User: A phenylalanine sits on a strand in the middle of the site on my target, an OmpA-like domain-containing protein from Acetobacter. How does my 87-residue minibinder meet it?

Target: MRRLVSVATLCLLSACASNGTGPGRQYVVFFSEGSSVLDEASLSVVTEVAEKARHYSGRTVVVEGYARQDGDLSTESLLAIRRAKAVSQQLVADGVSPKRIRETTRPPSNAQGIVGSRRVEIELLAQ

Starting binder: GKEELKKIAEKILEKFDDPEENPSRIALDIFVLLEILEQSNYLDLQLEVIDEVEEKVKKRGVSKGAKLQFKKNLKEARKKAEEKLKQ

Computed backbone of the complex, before any changes:
Amino acid sequence: MRRLVSVATLCLLSACASNGTGPGRQYVVFFSEGSSVLDEASLSVVTEVAEKARHYSGRTVVVEGYARQDGDLSTESLLAIRRAKAVSQQLVADGVSPKRIRETTRPPSNAQGIVGSRRVEIELLAQ
Amino acid sequence: GKEELKKIAEKILEKFDDPEENPSRIALDIFVLLEILEQSNYLDLQLEVIDEVEEKVKKRGVSKGAKLQFKKNLKEARKKAEEKLKQ
Repeated sequence: MRRLVSVATLCLLSACASNGTGPGRQYVVFFSEGSSVLDEASLSVVTEVAEKARHYSGRTVVVEGYARQDGDLSTESLLAIRRAKAVSQQLVADGVSPKRIRETTRPPSNAQGIVGSRRVEIELLAQ
Repeated sequence: GKEELKKIAEKILEKFDDPEENPSRIALDIFVLLEILEQSNYLDLQLEVIDEVEEKVKKRGVSKGAKLQFKKNLKEARKKAEEKLKQ
């Protein structure tokens, strides 16, 4: 039972489960200081995520925006929102249904350093 | 200390050998580490880590987007480290 279920389930769920439960579910794109514009590198990563999301239909795509804890916190909070929106809009342009996308943000923070604070994290939730 | 950071660097670099670890996510860990090394003034270790990441990215067959993210940030980090070493 366990071994047969693992093999049979792995064959049926290999396209879904093994890719849906591992670290390959998380992606990160980075931004220049004060910017919410997707550069060539970020566009390429988002396109890769979109392909994964279309392949593993039914999964929620969480898009979480970040900004530095620097200067005006209201301005940085808006920047985190704009970054999440830029990524979400690109995912839609690349064929991901808007209904599958959940935008969220975190308060401005320097916990992940200067470069890391200028990011969007994208996660394909397991389900 | 420097020895602890060396151990942390080794653990992060090992993630390139795990096919389930997405390189764009590994990039976040690398960029945080490089900033810590710069701030601690461990510039020799920082440059060594940059070299090792470049080799791992080359060998792993990382996607175009992830390659570009590494290229951009590693170039900037190397430039800063080399400028500090001249001072």

Reply: That residue is target F30, and binder A27, L28 and F31 from helix 2 gather around it with Q69 from helix 4. Helix 2 also reaches target Q112 to V115, while helix 4 lies along the target helix bearing E40, A41 and S44. All structures and outcomes here come from computational predictions of the interface, not from measurements. Each mutant is compared with the baseline, the best design so far.

User: Does Q to L at position 46 hurt binding?

Reply: No, predicted binding is essentially unchanged. This position is on binder helix 3, where neither glutamine nor leucine keeps a lasting contact with the target. The baseline stays.

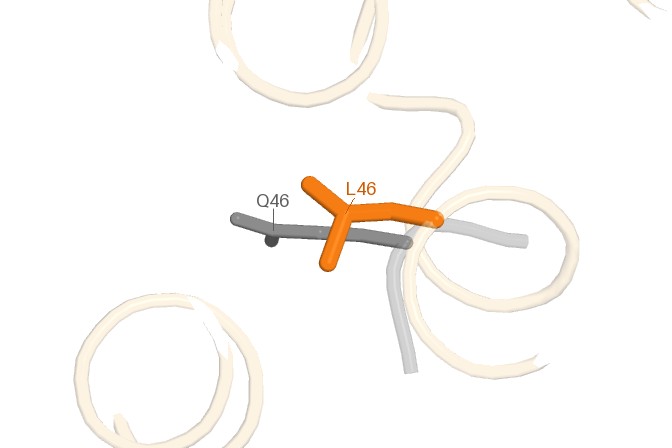
Q to L at position 46, with the old side chain gray and the new one orange; target residues, blue in close-ups, are too distant to appear. These views use one predicted model apiece and draw its polar contacts as dashes; a bond that most other predictions lack is treated as absent in the text.

User: Rank E to M at position 21 against the baseline: which binds more strongly?

Reply: Neither; they look equivalent in the predictions. The glutamate in this binder loop rests against target P23, whereas methionine only grazes target G24. The P23 contact seems to matter little, and the mutation is not kept.

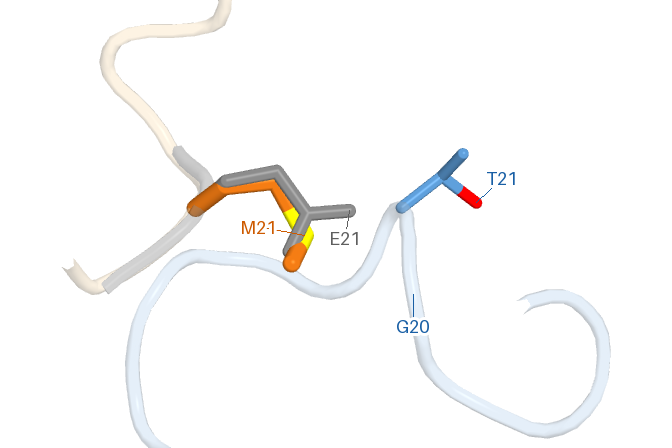
E to M at position 21, with the old binder laid onto the new pose, near target G20 and T21.

User: Does F to Y at position 31 favor or disfavor binding?

Reply: It disfavors binding in the model. Both rings lie against target F30 and V115, and binder Q69 even gains a contact with target A41. The added hydroxyl may be poorly suited to these nonpolar neighbors, so F31 stays.

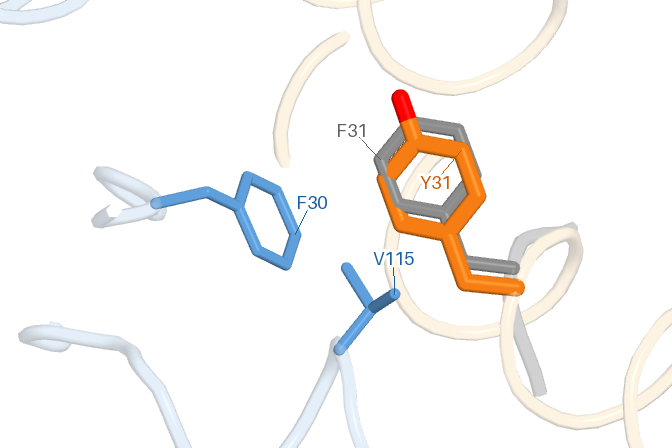
F to Y at position 31, beside target F30 and V115.

User: Does G to Y at position 65 impair binding?

Reply: Yes, predicted binding is severely impaired. The backbone of G65, on helix 4, hydrogen bonds to target S44, while the mutant cannot be placed reliably on the target. The helices probably approach too closely here to admit a large ring.

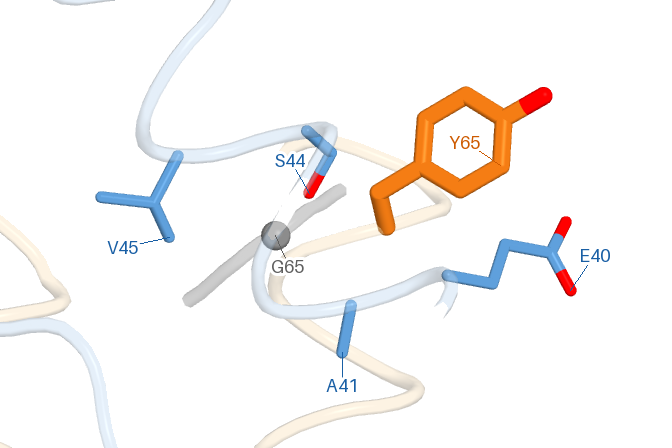
G to Y at position 65, with target E40, A41, S44 and V45.

User: Does the mutant with Q to Y at position 69 gain or lose affinity?

Reply: It gains a great deal of predicted affinity and becomes the baseline. Glutamine touches target F30 and hydrogen bonds to the backbone of target V28. Tyrosine nestles among target V29, F30, A41 and V45, hydrogen bonding to the F30 backbone and to S42. It seems to fill the space between strand and helix while satisfying polar groups there. Binder L28 and K64 also settle against target V28 and E40, respectively.

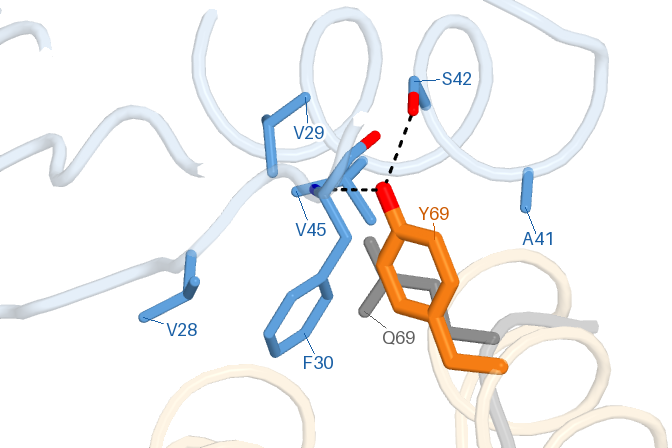
Q to Y at position 69, among target V28, V29, F30, A41, S42 and V45.

User: Does F to L at position 31 hurt binding?

Reply: Yes, it hurts predicted binding badly. Leucine still touches target F30 and V115, but binder E35 loses its contact with target I114 and its hydrogen bond to the V115 backbone. Taken with the tyrosine result, this suggests a preference for a flat, wholly nonpolar ring.

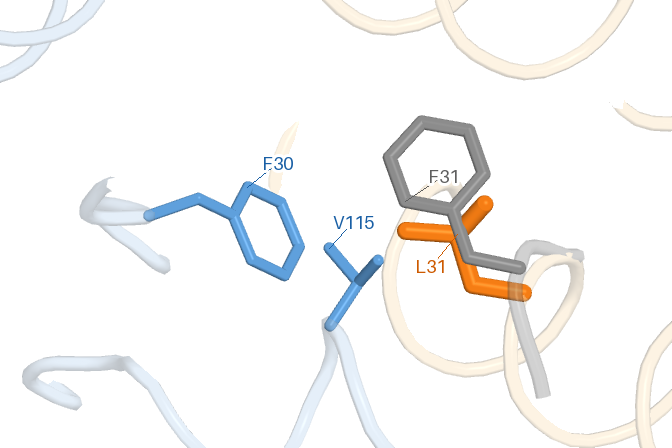
F to L at position 31, beside target F30 and V115.

User: Which binds more strongly, the baseline or S to Y at position 24?

Reply: The baseline, by a wide predicted margin. S24, on helix 2, hydrogen bonds to the backbone of target V28 and sits against V28 and V45. Tyrosine yields no dependable bound arrangement, probably because it is too large for that spot.

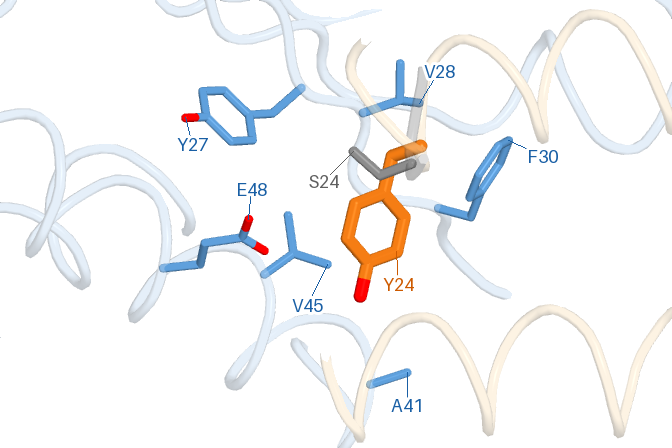
S to Y at position 24, laid onto the earlier design's pose, with target Y27, V28, F30, A41, V45 and E48.

User: Comment on whether S to T at position 24 favors binding.

Reply: It favors binding in the model, and T24 joins the baseline. Threonine keeps the hydrogen bond to the target V28 backbone and touches the same valines. Its extra methyl may fit them more snugly or steady the hydroxyl, though the contacts alone do not show why.

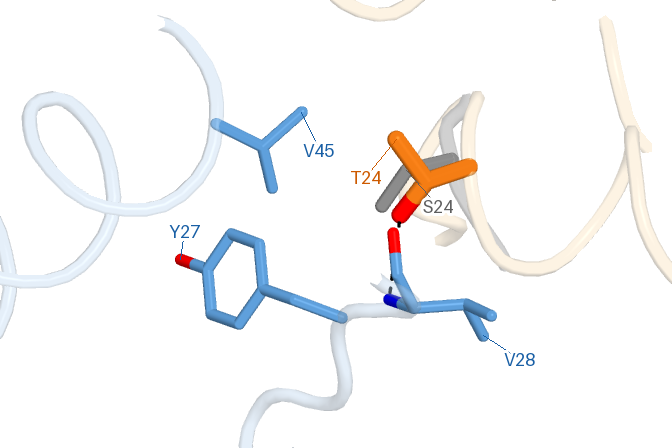
S to T at position 24, with target Y27, V28 and V45.

User: Does E to K at position 35 impair binding?

Reply: Yes, computed binding is greatly impaired. E35, on helix 2, lies against target G113 and I114 and hydrogen bonds to the backbone of I114 and V115. With lysine, the binder sits differently and this residue meets target V28. A carboxylate can accept hydrogen bonds from backbone amides and lysine cannot, which likely explains the loss.

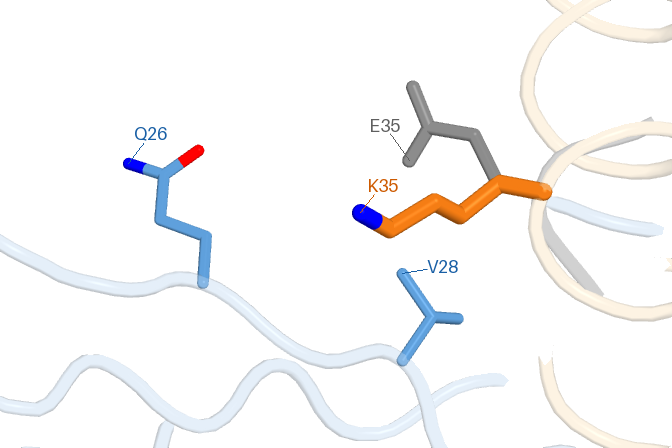
E to K at position 35, with the old binder laid onto the new pose, near target Q26 and V28.

User: Does E to R at position 35 gain or lose affinity?

Reply: It loses much of its predicted affinity. The binder shifts again, with arginine touching target V28 and forming a salt bridge to target E121. That pairing apparently cannot replace glutamate's hold on the target backbone, so E35 stays.

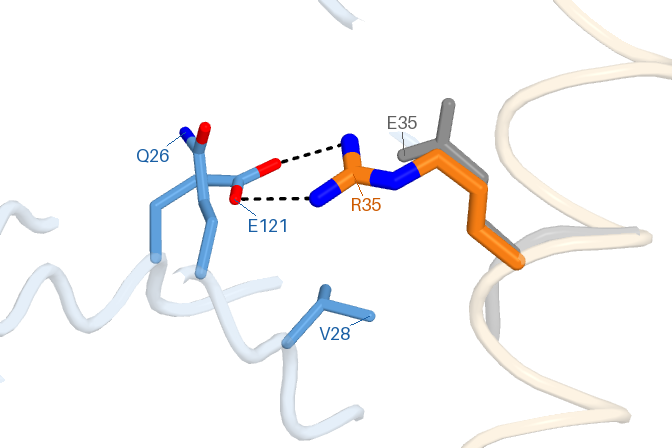
E to R at position 35, with the old binder laid onto the new pose, near target Q26, V28 and E121.

User: Does A to I at position 66 hurt binding?

Reply: Yes, predicted binding suffers heavily. Either residue on helix 4 only brushes target V45, but other contacts change. Binder Y69 gains packing against target S42, while binder T24, L28 and K64 lose theirs against target V45, V28 and E40, respectively. The bulkier, branched side chain may disturb how the helices sit.

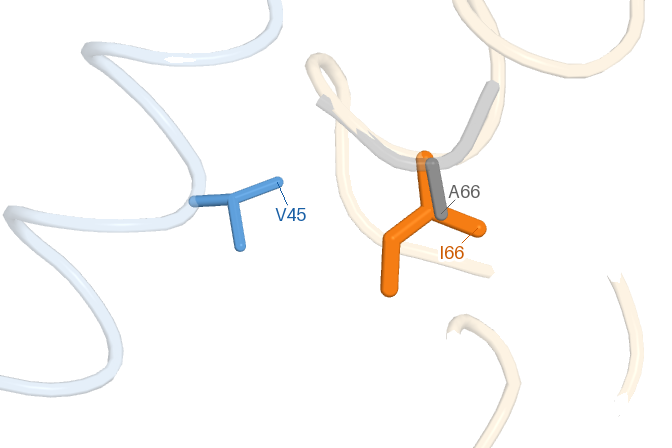
A to I at position 66, beside target V45.

User: Rank F to Y at position 31 plus A to W at position 66 against the baseline.

Reply: The baseline is predicted to bind far more strongly. Its F31 meets target F30 and V115 and its A66 skims target V45, whereas the mutant has no trustworthy placement. Tyrosine alone is unfavorable on an earlier baseline and tryptophan may add crowding, but their shares cannot be separated.

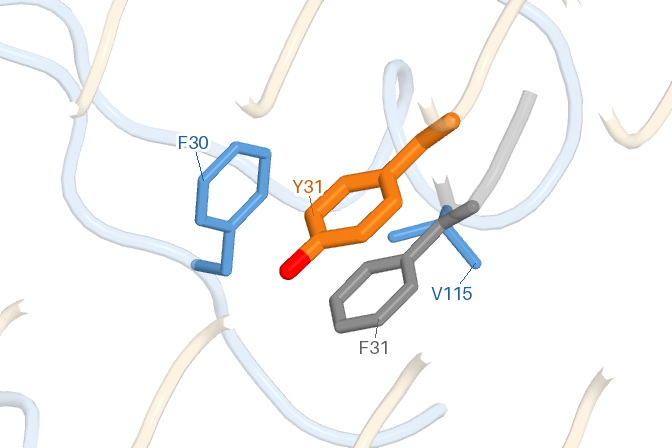
F to Y at position 31 in the double mutant, with target F30 and V115.

User: Does L to D at position 28, together with F to I at position 31, favor or disfavor binding?

Reply: The pair strongly disfavors predicted binding. L28 lies against target V28, F30 and R119, and F31 against target F30 and V115; without them, no convincing complex emerges. Putting a charge on this largely nonpolar patch and removing the ring could both contribute.

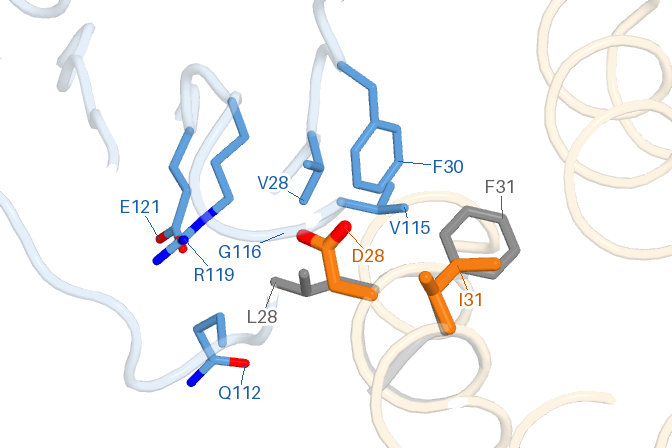
L to D at position 28 and F to I at position 31, laid onto the earlier design's pose, with target residues including V28, F30, V115 and R119.

User: Do I to K at position 36 and Q to L at position 46 together impair binding?

Reply: No, they improve predicted binding, and both enter the baseline. Neither position, on helices 2 and 3, holds a steady target contact before or after, so contacts do not explain the gain. L46 alone is neutral in the starting design, which hints at K36, but K36 is never tested alone.

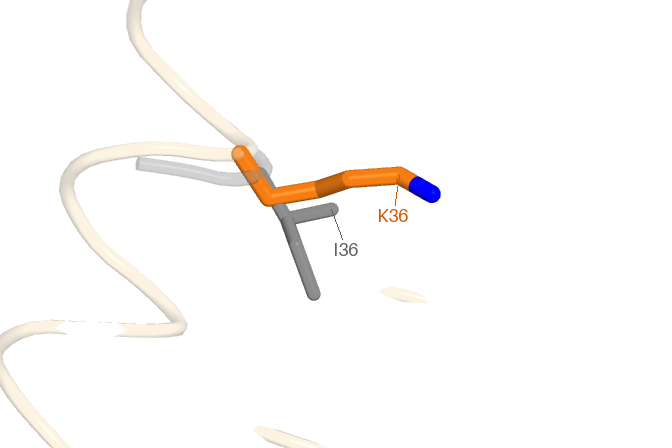
I to K at position 36, with no target residue near enough to be drawn.

User: Is affinity gained or lost with R to K at position 25 plus G to A at position 65?

Reply: It is lost, according to the predictions. Binder R25 forms a salt bridge with target E121, whereas lysine rests on target Q26. Alanine touches target A41 but lacks glycine's hydrogen bond to target S44. Binder S63 also loses its hydrogen bond to target E48, and binder T24 and K64 their packing against target V45 and E40. Either mutation could be responsible, and neither is kept.

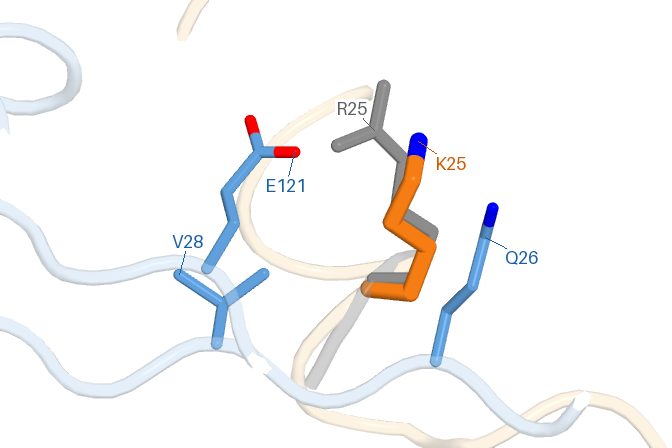
R to K at position 25, with target Q26, V28 and E121.

User: Does G to N at position 65 hurt binding?

Reply: Yes, it hurts binding in the model. Asparagine touches target A41, S44 and V45 and still hydrogen bonds to S44. However, binder T24, S63 and K64 lose the same contacts as in the previous mutant. A side chain here seems to gain local contacts at its neighbors' expense.

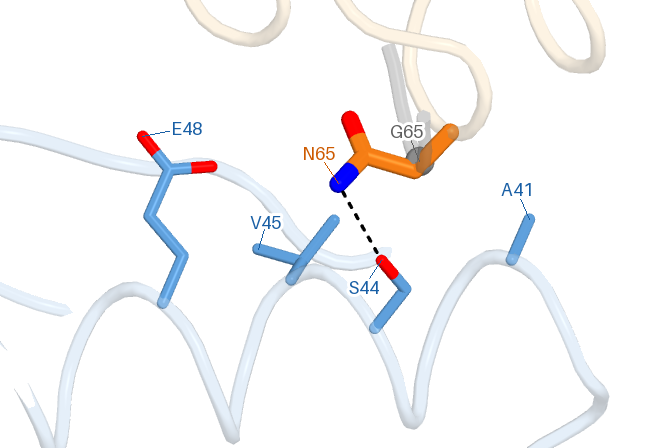
G to N at position 65, with target A41, S44, V45 and E48.

User: How does G to R at position 65 rank against the baseline?

Reply: The baseline is expected to bind much more strongly. Arginine trades the backbone hydrogen bond for contact with target S44 and V45 and a salt bridge to target E48. Meanwhile, binder S63 lets go of E48, and binder K64 loses both its packing and its salt bridge with target E40. As with the other replacements for G65, lack of room is the likely cause.

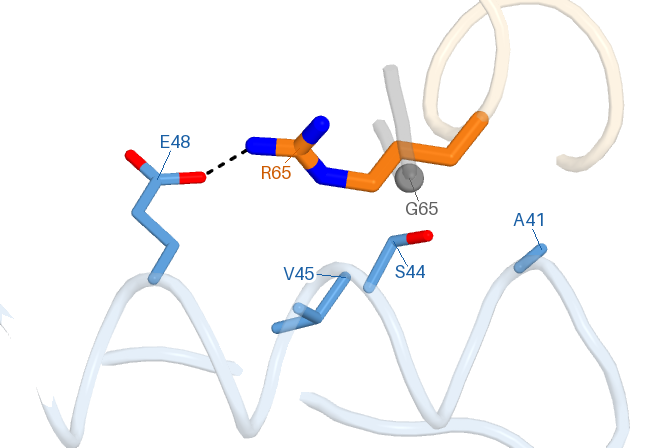
G to R at position 65, with target A41, S44, V45 and E48.

User: Comment on whether T to S at position 24 with Y to Q at position 69 favors binding.

Reply: Restoring these starting residues disfavors predicted binding. Serine keeps its hydrogen bond to the target V28 backbone but no longer nestles against V28 and V45. Glutamine touches target F30 and bonds to the V28 and F30 backbone, yet gives up V29, A41, S42 and V45. The salt bridge from binder R25 to target E121 also disappears. This agrees with the separate gains from T24 and Y69, and both stay.

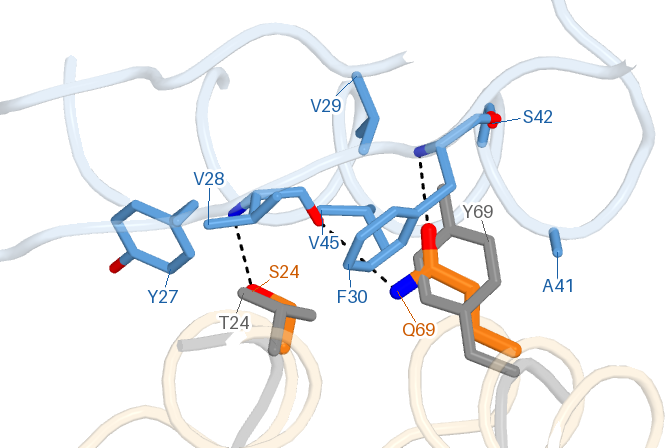
Y to Q at position 69 and T to S at position 24, with target Y27, V28, V29, F30, A41, S42 and V45.

User: Which design is best overall?

Reply: It is the one combining S to T at position 24, I to K at position 36, Q to L at position 46 and Q to Y at position 69. It is predicted to bind far better than the start, with a confidently modeled interface.

Final binder: GKEELKKIAEKILEKFDDPEENPTRIALDIFVLLEKLEQSNYLDLLLEVIDEVEEKVKKRGVSKGAKLYFKKNLKEARKKAEEKLKQ

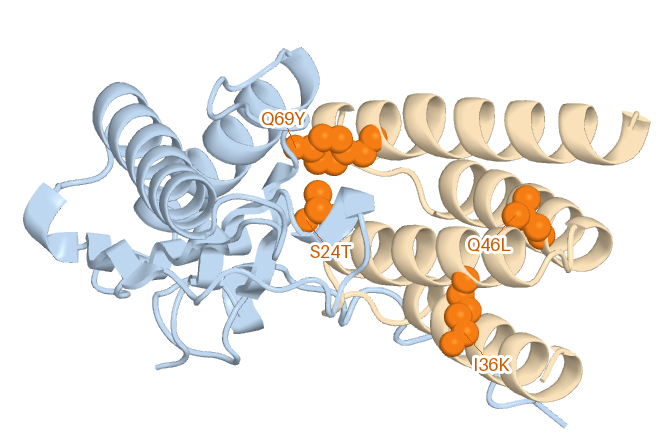
The whole final complex, with the target pale blue, the binder pale orange and the side chains that differ from the start as orange spheres.

User: What does this target want from a binder?

Reply: The predictions favor nonpolar cover around target F30, combined with hydrogen bonds to the target backbone. On the binder, that means leucine at 28, phenylalanine at 31 and a tyrosine at 69 reaching between the target's strand and helix. Position 24 suits a small hydroxyl side chain, preferably threonine, against target V28, and position 35 suits glutamate against the backbone of target I114 and V115. Binder R25, S63 and K64 supply polar links to target E121, E48 and E40, though their individual worth is untested.

The predictions also favor glycine at 65 and alanine at 66, where space seems tight. They argue against bulk there or at 24, a positive charge at 35, and tyrosine or leucine at 31. A new contact, even a salt bridge, tends not to pay when it unseats the surrounding interface.